# Nanobody replacements at the interface with a Marinomonas AraC/XylS-type protein

The target is an HTH araC/xylS-type domain-containing protein from Marinomonas ushuaiensis.

Target sequence: MSLMSNWLDATENKEVDNIKPESRRVYQFRDLMASDEVLTMSLSGISNQLGMSSATLQRNAHEHLNMSVTQFLRIRRLELAKKALYQDGVSIIDAALLAGYNHSSNFTTAFKRQFGVSPTEAYRLSM

Starting nanobody (numbered sequentially along the chain, as is the target): QVQLQESGGGLVQPGGSLRLSCAASGRTSSFPVMGWFRQAPGKGREFVASIFRSSGRTDYTDSVKGRFTISRDNAKNTMYLQMNNLKPEDTATYYCARAYLPLPDSSRTGLIHWGQGTQVTVSS

Computed backbone of the complex, before any changes:
């Protein structure tokens, strides 16, 4: 997952020599979007925490993530579900719930689209 | 894979204080949320407090707000619950927990890893 990896690499660079309000706000955006807590937040909650309008938030998402906030968070939750399958042997039903899916078939489709393998195959590879 | 060890429970008088600790070993990076639940006799296990490991953001059930404080020491892989102004209704077995998402949803049992529990008894 090269897009997500590139974003994570960029956010791990914590040295900021020039502190402008706009640069500081972009740094705060990147930091929040990489955090675990963002996975539980509404779009309005994210806007409020960053001090951004909805329009500004979506502009930052397209500029810095190349996708909407909603799609980014969907990918983040799928990554968490994959981690749970690989590292902790969480059931596929539980992984689907973690990723925000009520039905395993929808989760399986989204997971395979995102990672190229089914949840069953991912679980087996962790063994 | 994750082992959780609680300590700090005991008997205390109303108005007293206790500090619970929960040390974790094993693969803790899979569980970004940590917290405490409690179970009184004849009742189900109920949420008390939670903390996100990375950000430190906290949440509390209403009955303990202002009296209990959850904290963590990531270097020691340890979580704490400072309990002040204890009341008889706080009497329960307290369980530490690690989870993938915020802990009020205890129905997702496969997503929560539990400790063995420590008894807190508040009586005169």
């Amino acid at each position: 997952m090269s897009l997500m990896s590139n974003w994570l690499d960029a956010t791990e660079n914590k040295e900021v020599d020039n502190i402008k309000p706009e640069s500081r706000r972009v740094y705060q955006f990147r930091d929040l979007m990489a955090s675990d807590e963002v996975l539980t937040m509404s779009l309005s909650g994210i806007s409020n925490q960053l001090g951004m309008s909805s329009a500004t938030l979506q502009r930052n998402a397209h500029e810095h993530l190349n996708m909407s906030v909603t799609q980014f968070l969907r990918i983040r939750r799928l990554e968490l579900a994959k981690k749970a399958l690989y590292q902790d042997g969480v059931s596929i039903i539980d992984a689907a719930l973690l990723a925000g899916y009520n039905h395993s078939s929808n989760f399986t489709t989204a997971f395979k689209r995102q990672f190229g393998v089914s949840p069953t195959e991912a679980y087996r590879l962790s063994m | 894979q994750v082992q959780l060890q609680e300590s700090g429970g005991g008997l205390v008088q109303p108005g007293g204080s206790l500090r619970l600790s929960c040390a974790a070993s094993g693969r803790t990076s899979s569980f970004p949320v940590m917290g405490w639940f409690r179970q009184a006799p004849g009742k189900g296990r109920e949420f008390v407090a939670s903390i996100f490991r990375s950000s430190g953001r906290t949440d509390y059930t209403d009955s303990v707000k202002g009296r209990f404080t959850i904290s963590r020491d990531n270097a020691k892989n340890t979580m704490y619950l400072q309990m002040n102004n204890l009341k008889p209704e706080d009497t329960a077995t307290y369980y530490c927990a690690r989870a993938y998402l915020p802990l009020p949803d205890s129905s997702r049992t496969g997503l929560i890893h539990w400790g063995q529990g420590t008894q807190v008894t508040v009586s005169s």

All structures and outcomes described here come from computation, and none has been measured experimentally.

## CDR3 and CDR1 against the target helices

Round 1 introduces p.Tyr100Leu in CDR3, and the variant is predicted to bind worse than the starting design, which serves as the baseline. The binder's Tyr100 lies against target Leu80, Ala84, Asp88, Val90 and Leu98 and forms a hydrogen bond with Asp88. The leucine variant has no reliable modelled placement. Leucine is hydrophobic but lacks both the ring and the hydroxyl, which may be needed at this partly polar site.

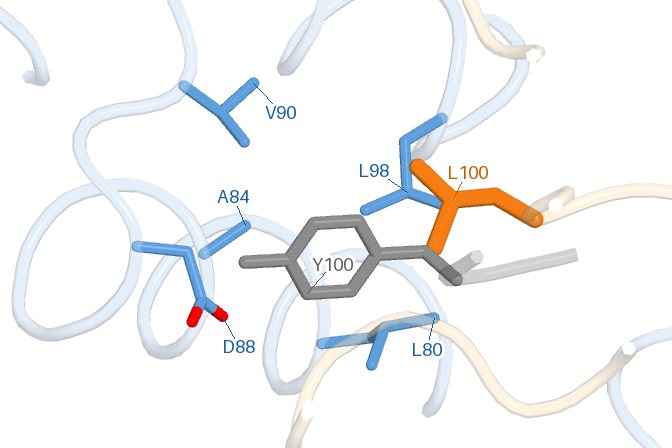
The p.Tyr100Leu site with target Leu80, Ala84, Asp88, Val90 and Leu98, showing the old side chain in gray, the new one in orange and target residues in blue. The close-ups each come from a single predicted structure, whose polar contacts are dashed; some don't hold up in repeat predictions, and the text doesn't count them.

With p.Pro32Glu + p.Leu111Val in round 2, the modelled interaction gets weaker. In the baseline, Pro32 of CDR1 touches target Asp36, and Leu111 of CDR3 meets target Asp94 and Leu98. The variant cannot be positioned with confidence. Glutamate could be repelled by Asp36 and valine could be too short, but the two effects cannot be separated.

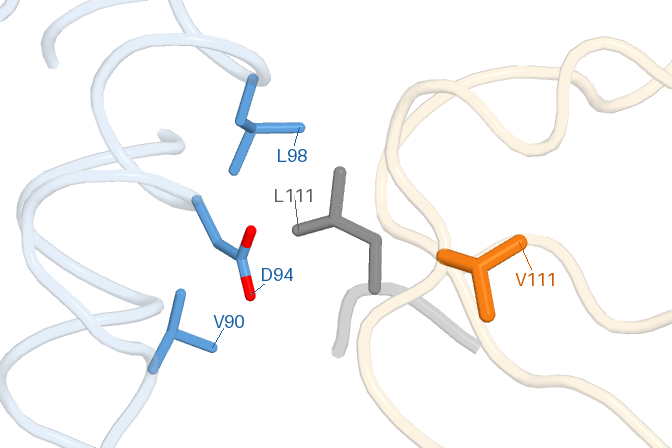
The p.Leu111Val site with target Val90, Asp94 and Leu98.

Round 3 tests p.Ser30Tyr + p.Pro32Leu in CDR1, and this design is predicted to bind better. The binder's Ser30 forms hydrogen bonds with target Gln87 and Asp88, whereas Tyr30 forms one with Asp36 and rests against Leu80 and Lys83. Leu32 keeps the proline's contact with target Asp36. The binder shifts, and its Arg108 leaves target Leu97. Larger side chains may cover the helical surface more fully, although neither can be credited alone. Both replacements enter the baseline.

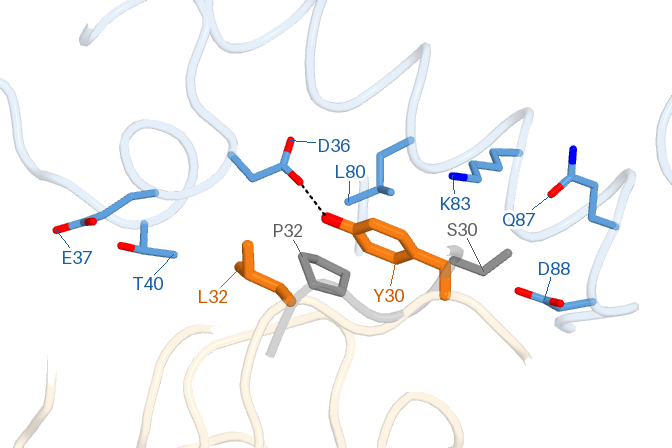
The p.Ser30Tyr + p.Pro32Leu sites with target residues including Asp36, Leu80, Lys83, Gln87 and Asp88.

The pair in round 4, p.Leu32Val + p.Leu101Ala, makes the modelled interaction much weaker. The baseline sets Leu32 against target Asp36 and Leu101, in CDR3, against target Leu98, while the variant yields no dependable binding geometry. Both replacements shorten a nonpolar side chain, so lost packing at either site or both is a plausible cause.

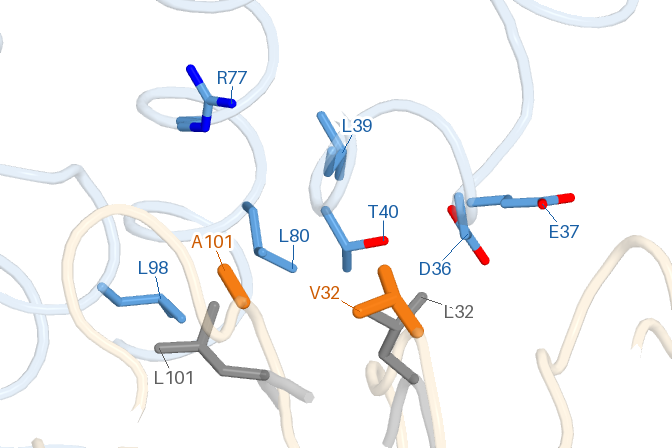
The p.Leu32Val + p.Leu101Ala sites with target residues including Asp36, Leu39, Thr40, Leu80 and Leu98.

## The flanks at target Glu37 and Asp94

In round 5, p.Ser29Gly + p.Arg57Met gives a binder that is predicted to bind worse. Position 29, in CDR1, only grazes target Asp88 as either serine or glycine. In CDR2, Met57 still lies against target Glu37 but cannot form the salt bridge that Arg57 makes. Methionine may offer too little in exchange, or glycine may loosen CDR1.

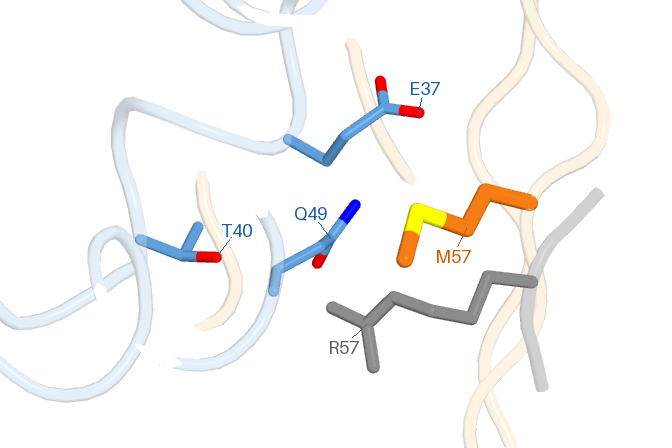
The p.Arg57Met site with target Glu37, Thr40 and Gln49.

Round 6 makes the single replacement p.Leu111Gln, and the modelled interaction gets far weaker. In the baseline, the binder's Leu111 sits among target Val90, Asp94, Leu97 and Leu98. With glutamine, the complex has no trustworthy arrangement. This mostly hydrophobic patch probably compensates an amide poorly for the water it would have to shed.

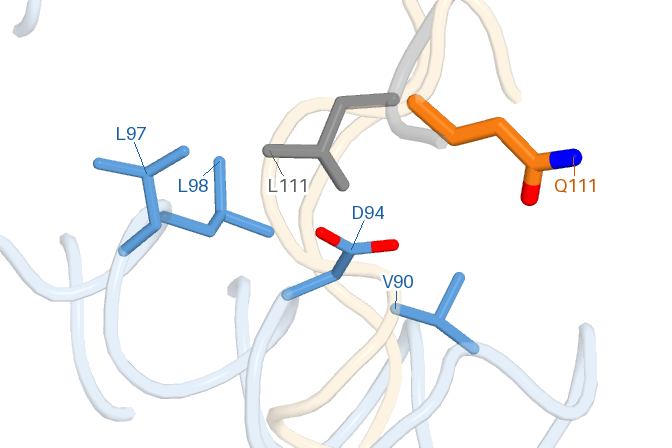
The p.Leu111Gln variant laid onto the earlier design's pose, with target Val90, Asp94, Leu97 and Leu98.

The round 7 variant, p.Arg27Lys + p.Leu111Trp, is predicted to bind much worse. Arg27 of CDR1 only brushes target Gln87 in this baseline, while Leu111 occupies the patch around target Val90 and Leu98. Again the binder is not placed reliably. Because lysine preserves the charge at a marginal contact, the bulk of tryptophan is the likelier cause, though it is not tested alone.

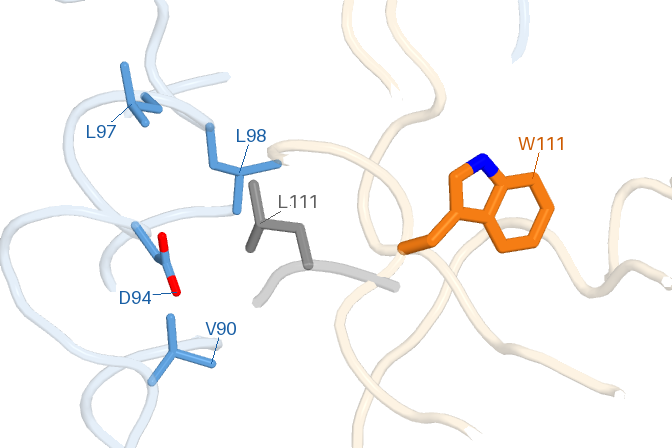
The p.Leu111Trp site with target Val90, Asp94, Leu97 and Leu98.

## The surface around target Leu80 and Lys83

For p.Arg27Gln + p.Leu32Asn, in round 8, the modelled interaction gets weaker. The binder's Gln27 remains peripheral, skimming target Gln87 and now Asp88, and Asn32 touches target Asp36 as leucine does. Elsewhere, binder Leu101 gains target Thr40 and binder Tyr30 loses target Leu80. Position 32 may favor a nonpolar side chain, but removing a positive charge near the acidic Asp88 could also contribute.

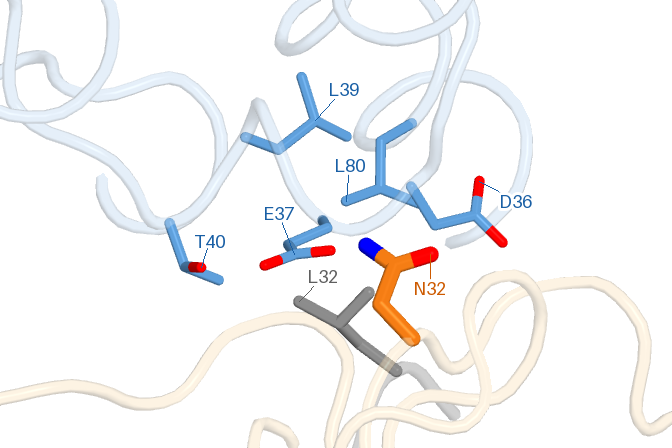
The p.Leu32Asn site with target Asp36, Glu37, Leu39, Thr40 and Leu80.

Round 9 combines p.Phe31Tyr in CDR1 with p.Pro102Phe in CDR3, and the result is predicted to bind better. Position 31 has no persistent contact with the target before or after, and Phe102 gives up the proline's contact with target Thr40. Binder Leu101 now reaches Thr40 instead, while binder Tyr30 loses target Leu80. These contacts do not explain the gain, which might arise from altered loop conformations. Both replacements are carried into the baseline.

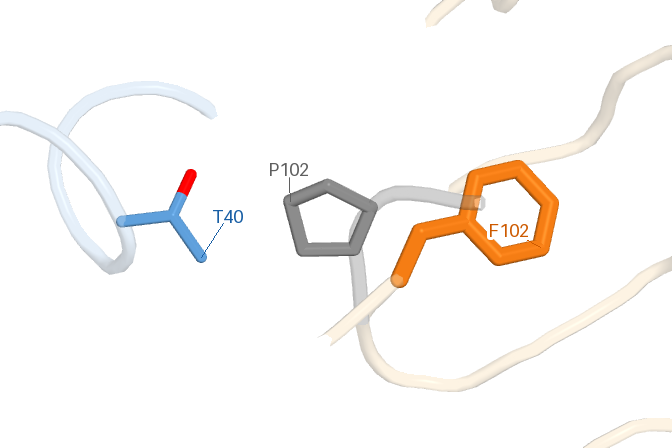
The p.Pro102Phe site with target Thr40.

With p.Tyr30Trp in round 10, the binder is predicted to bind worse. Tyrosine and tryptophan both lean on target Lys83, so the contacts leave the difference unexplained. The larger ring system finds no additional partner and may simply fit this edge less well.

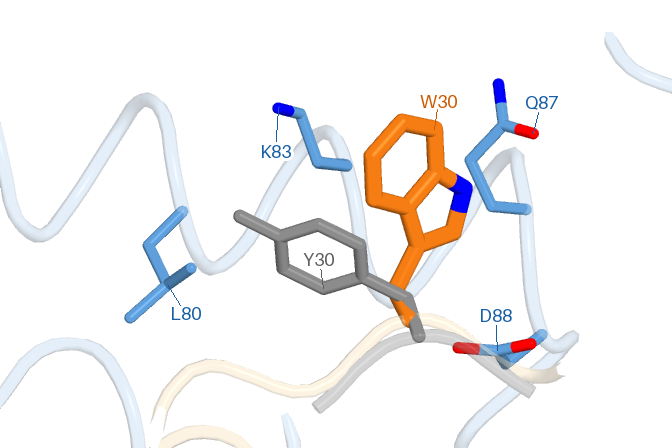
The p.Tyr30Trp site with target Leu80, Lys83, Gln87 and Asp88.

Round 11 applies p.Tyr100Leu to the current baseline, and the modelled interaction gets much weaker. Here the binder's Tyr100 contacts target Leu80, Ala84, Asp88 and Leu98 and retains its hydrogen bond to Asp88. As in round 1, the leucine variant has no well-defined placement. A loss in both backgrounds suggests that tyrosine anchors the interface, although the roles of ring and hydroxyl are not separated.

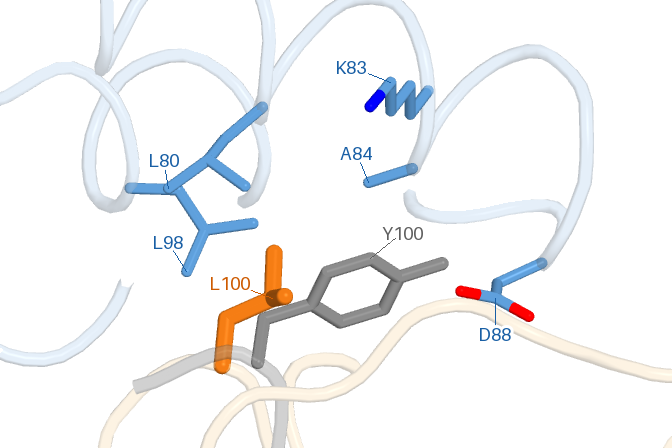
The p.Tyr100Leu site with target Leu80, Lys83, Ala84, Asp88 and Leu98.

In round 12, p.Tyr30Asn + p.Leu111His is predicted to bind worse. The binder's Asn30 keeps the contact with target Lys83 and adds a hydrogen bond to Gln87. His111 touches target Val90 in place of the leucine's partners, Asp94 and Leu98. A cost at position 111 would agree with the earlier replacements there, but asparagine may share responsibility.

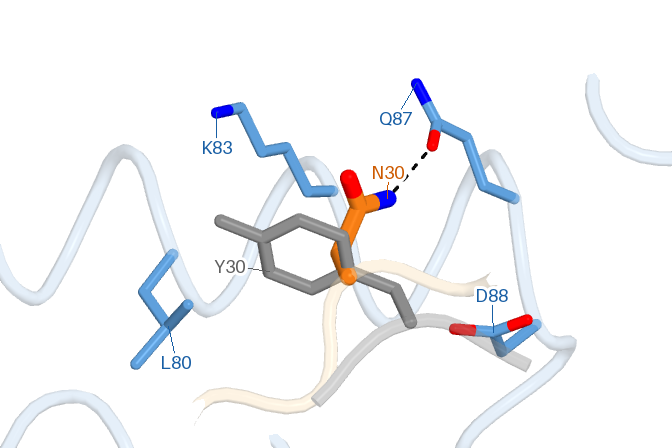
The p.Tyr30Asn site with target Leu80, Lys83, Gln87 and Asp88.

## CDR2, CDR1 and the acidic target residues

Round 13 places p.Phe52Leu in CDR2, and the modelled interaction gets far weaker. The binder's Phe52 spans target Asp36 and Glu37, whereas Leu52 meets Glu37 and Thr40. Binder Leu103 gains a contact with target Leu98, which does not offset the change. A flat ring probably covers the two adjacent acidic residues better than a branched aliphatic group can.

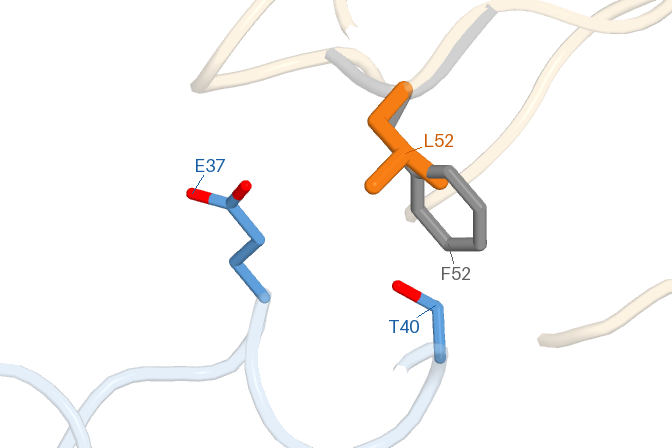
The p.Phe52Leu site, with the old binder laid onto the new pose beside target Glu37 and Thr40.

After p.Tyr30Ser + p.Arg53Trp in round 14, the modelled interaction is essentially unchanged, and the baseline is retained. The binder's Ser30 exchanges the tyrosine's contact with target Lys83 for a hydrogen bond to Gln87. Position 53, in CDR2, has no lasting target contact with either side chain. Binder Tyr100 gains target Val90, and binder Leu103 gains target Leu98. Tyr30 is therefore dispensable in this combination, though the two replacements may offset each other.

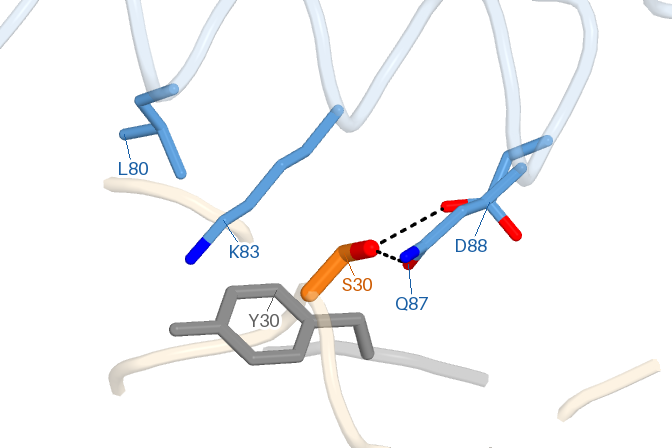
The p.Tyr30Ser site with target Leu80, Lys83, Gln87 and Asp88.

Round 15 pairs the same serine with a CDR3 change, p.Tyr30Ser + p.Thr109Gly, and this variant is predicted to bind worse. Ser30 again leaves target Lys83, now forming hydrogen bonds with Gln87 and Asp88. Neither Thr109 nor Gly109 engages the target consistently. Binder Tyr100 gains target Val90, but binder Leu103 loses target Leu97. Glycine may make CDR3 too flexible, or serine may carry a cost that Trp53 masks in round 14.

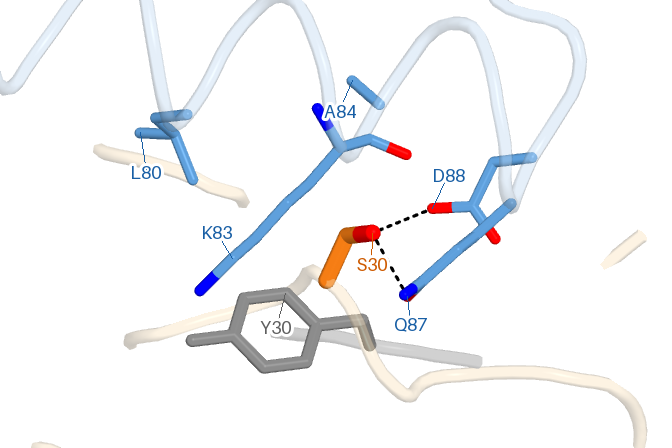
The p.Tyr30Ser site with target Leu80, Lys83, Ala84, Gln87 and Asp88.

On its own in round 16, p.Leu32Val is predicted to bind much worse. At this CDR1 position, both side chains touch target Asp36 and Leu80, so the identity of the partners does not account for the loss. Valine is shorter and branches closer to the backbone, and it may fill the space less snugly. This replacement could also explain much of the result in round 4.

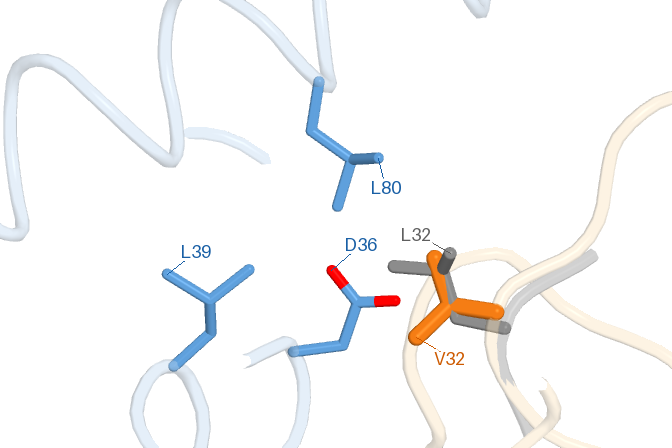
The p.Leu32Val site with target Asp36, Leu39 and Leu80.

With p.Ser55His in round 17, the modelled interaction gets weaker. Ser55 of CDR2 forms a hydrogen bond with target Glu37, whereas His55 lies against target Ser35 instead. Binder Ser54 gains a hydrogen bond to target Asp36, and binder Leu103 loses target Leu97. The small hydroxyl group seems better placed than an imidazole ring to meet the Glu37 carboxylate.

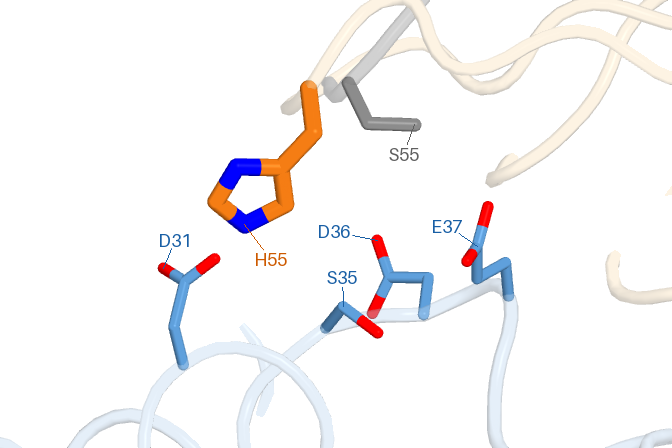
The p.Ser55His site with target Asp31, Ser35, Asp36 and Glu37.

Round 18 introduces p.Arg57Tyr in CDR2, which is predicted to bind better. In this baseline, the binder's Arg57 rests on target Glu37 and forms a hydrogen bond with Gln49. Tyr57 keeps only the Glu37 contact, and binder Leu103 loses target Leu97, so no new contact explains the gain. A rigid ring may cover Glu37 more effectively than flexible arginine or methionine, and a positive charge is evidently not required. The replacement joins the baseline.

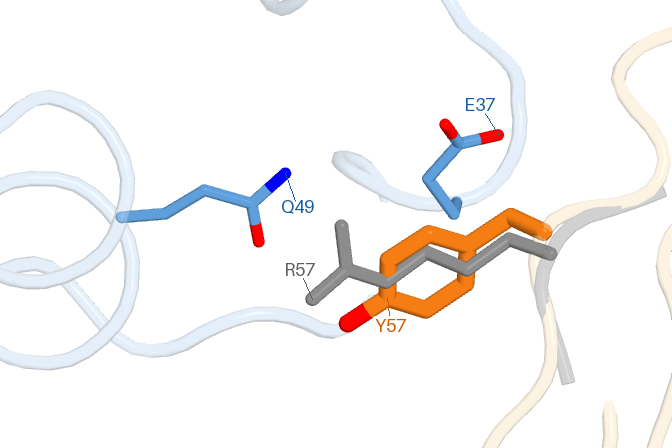
The p.Arg57Tyr site with target Glu37 and Gln49.

## The complete interface

The best design overall is that of round 18, carrying p.Ser30Tyr + p.Phe31Tyr + p.Pro32Leu + p.Arg57Tyr + p.Pro102Phe. It is predicted to bind far better than the starting nanobody, and its interface is modelled with confidence.

Final sequence: QVQLQESGGGLVQPGGSLRLSCAASGRTSYYLVMGWFRQAPGKGREFVASIFRSSGYTDYTDSVKGRFTISRDNAKNTMYLQMNNLKPEDTATYYCARAYLFLPDSSRTGLIHWGQGTQVTVSS

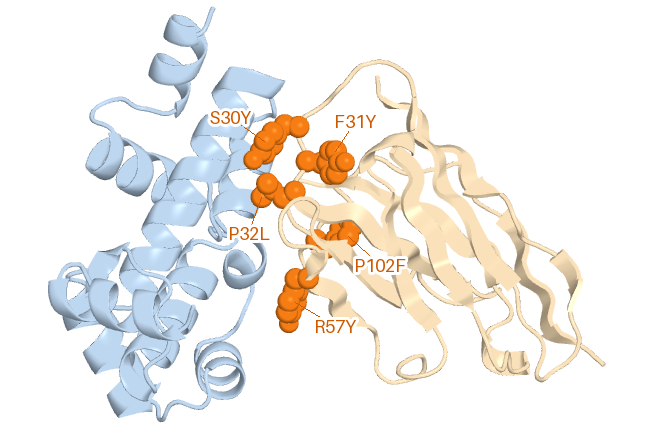
The whole final complex, with the target in pale blue, the binder in pale orange and the side chains that differ from the start as orange spheres.

## What this target wants from a binder

The predictions favor aromatic and leucine side chains laid across the target's helices, with a few well-placed hydrogen bonds. In CDR3, Tyr100 covers target Leu80, Lys83, Ala84 and Leu98 and forms a hydrogen bond with Asp88. Beside it, binder Leu101 meets target Leu39, Thr40, Leu80 and Leu98, and binder Leu103 also reaches Leu98. Binder position 111 favors leucine, even though its final contact is limited to target Asp94.

In CDR1, the predictions favor Leu32 against target Asp36 and Leu80. Binder Tyr30 suits target Lys83 better than tryptophan does, though it is not indispensable. In CDR2, they favor Phe52 over target Asp36 and Glu37, with a small hydrogen-bonding Ser55 and an aromatic Tyr57 at Glu37. Binder Tyr31 and Phe102 are favored as a pair, without stable target contacts.

The predictions argue most strongly against leucine at binder positions 52 and 100, valine at 32 and glutamine at 111. They also disfavor histidine at 55 and, on evidence from paired replacements only, alanine at 101, polar residues at 32, and valine, histidine or tryptophan at 111.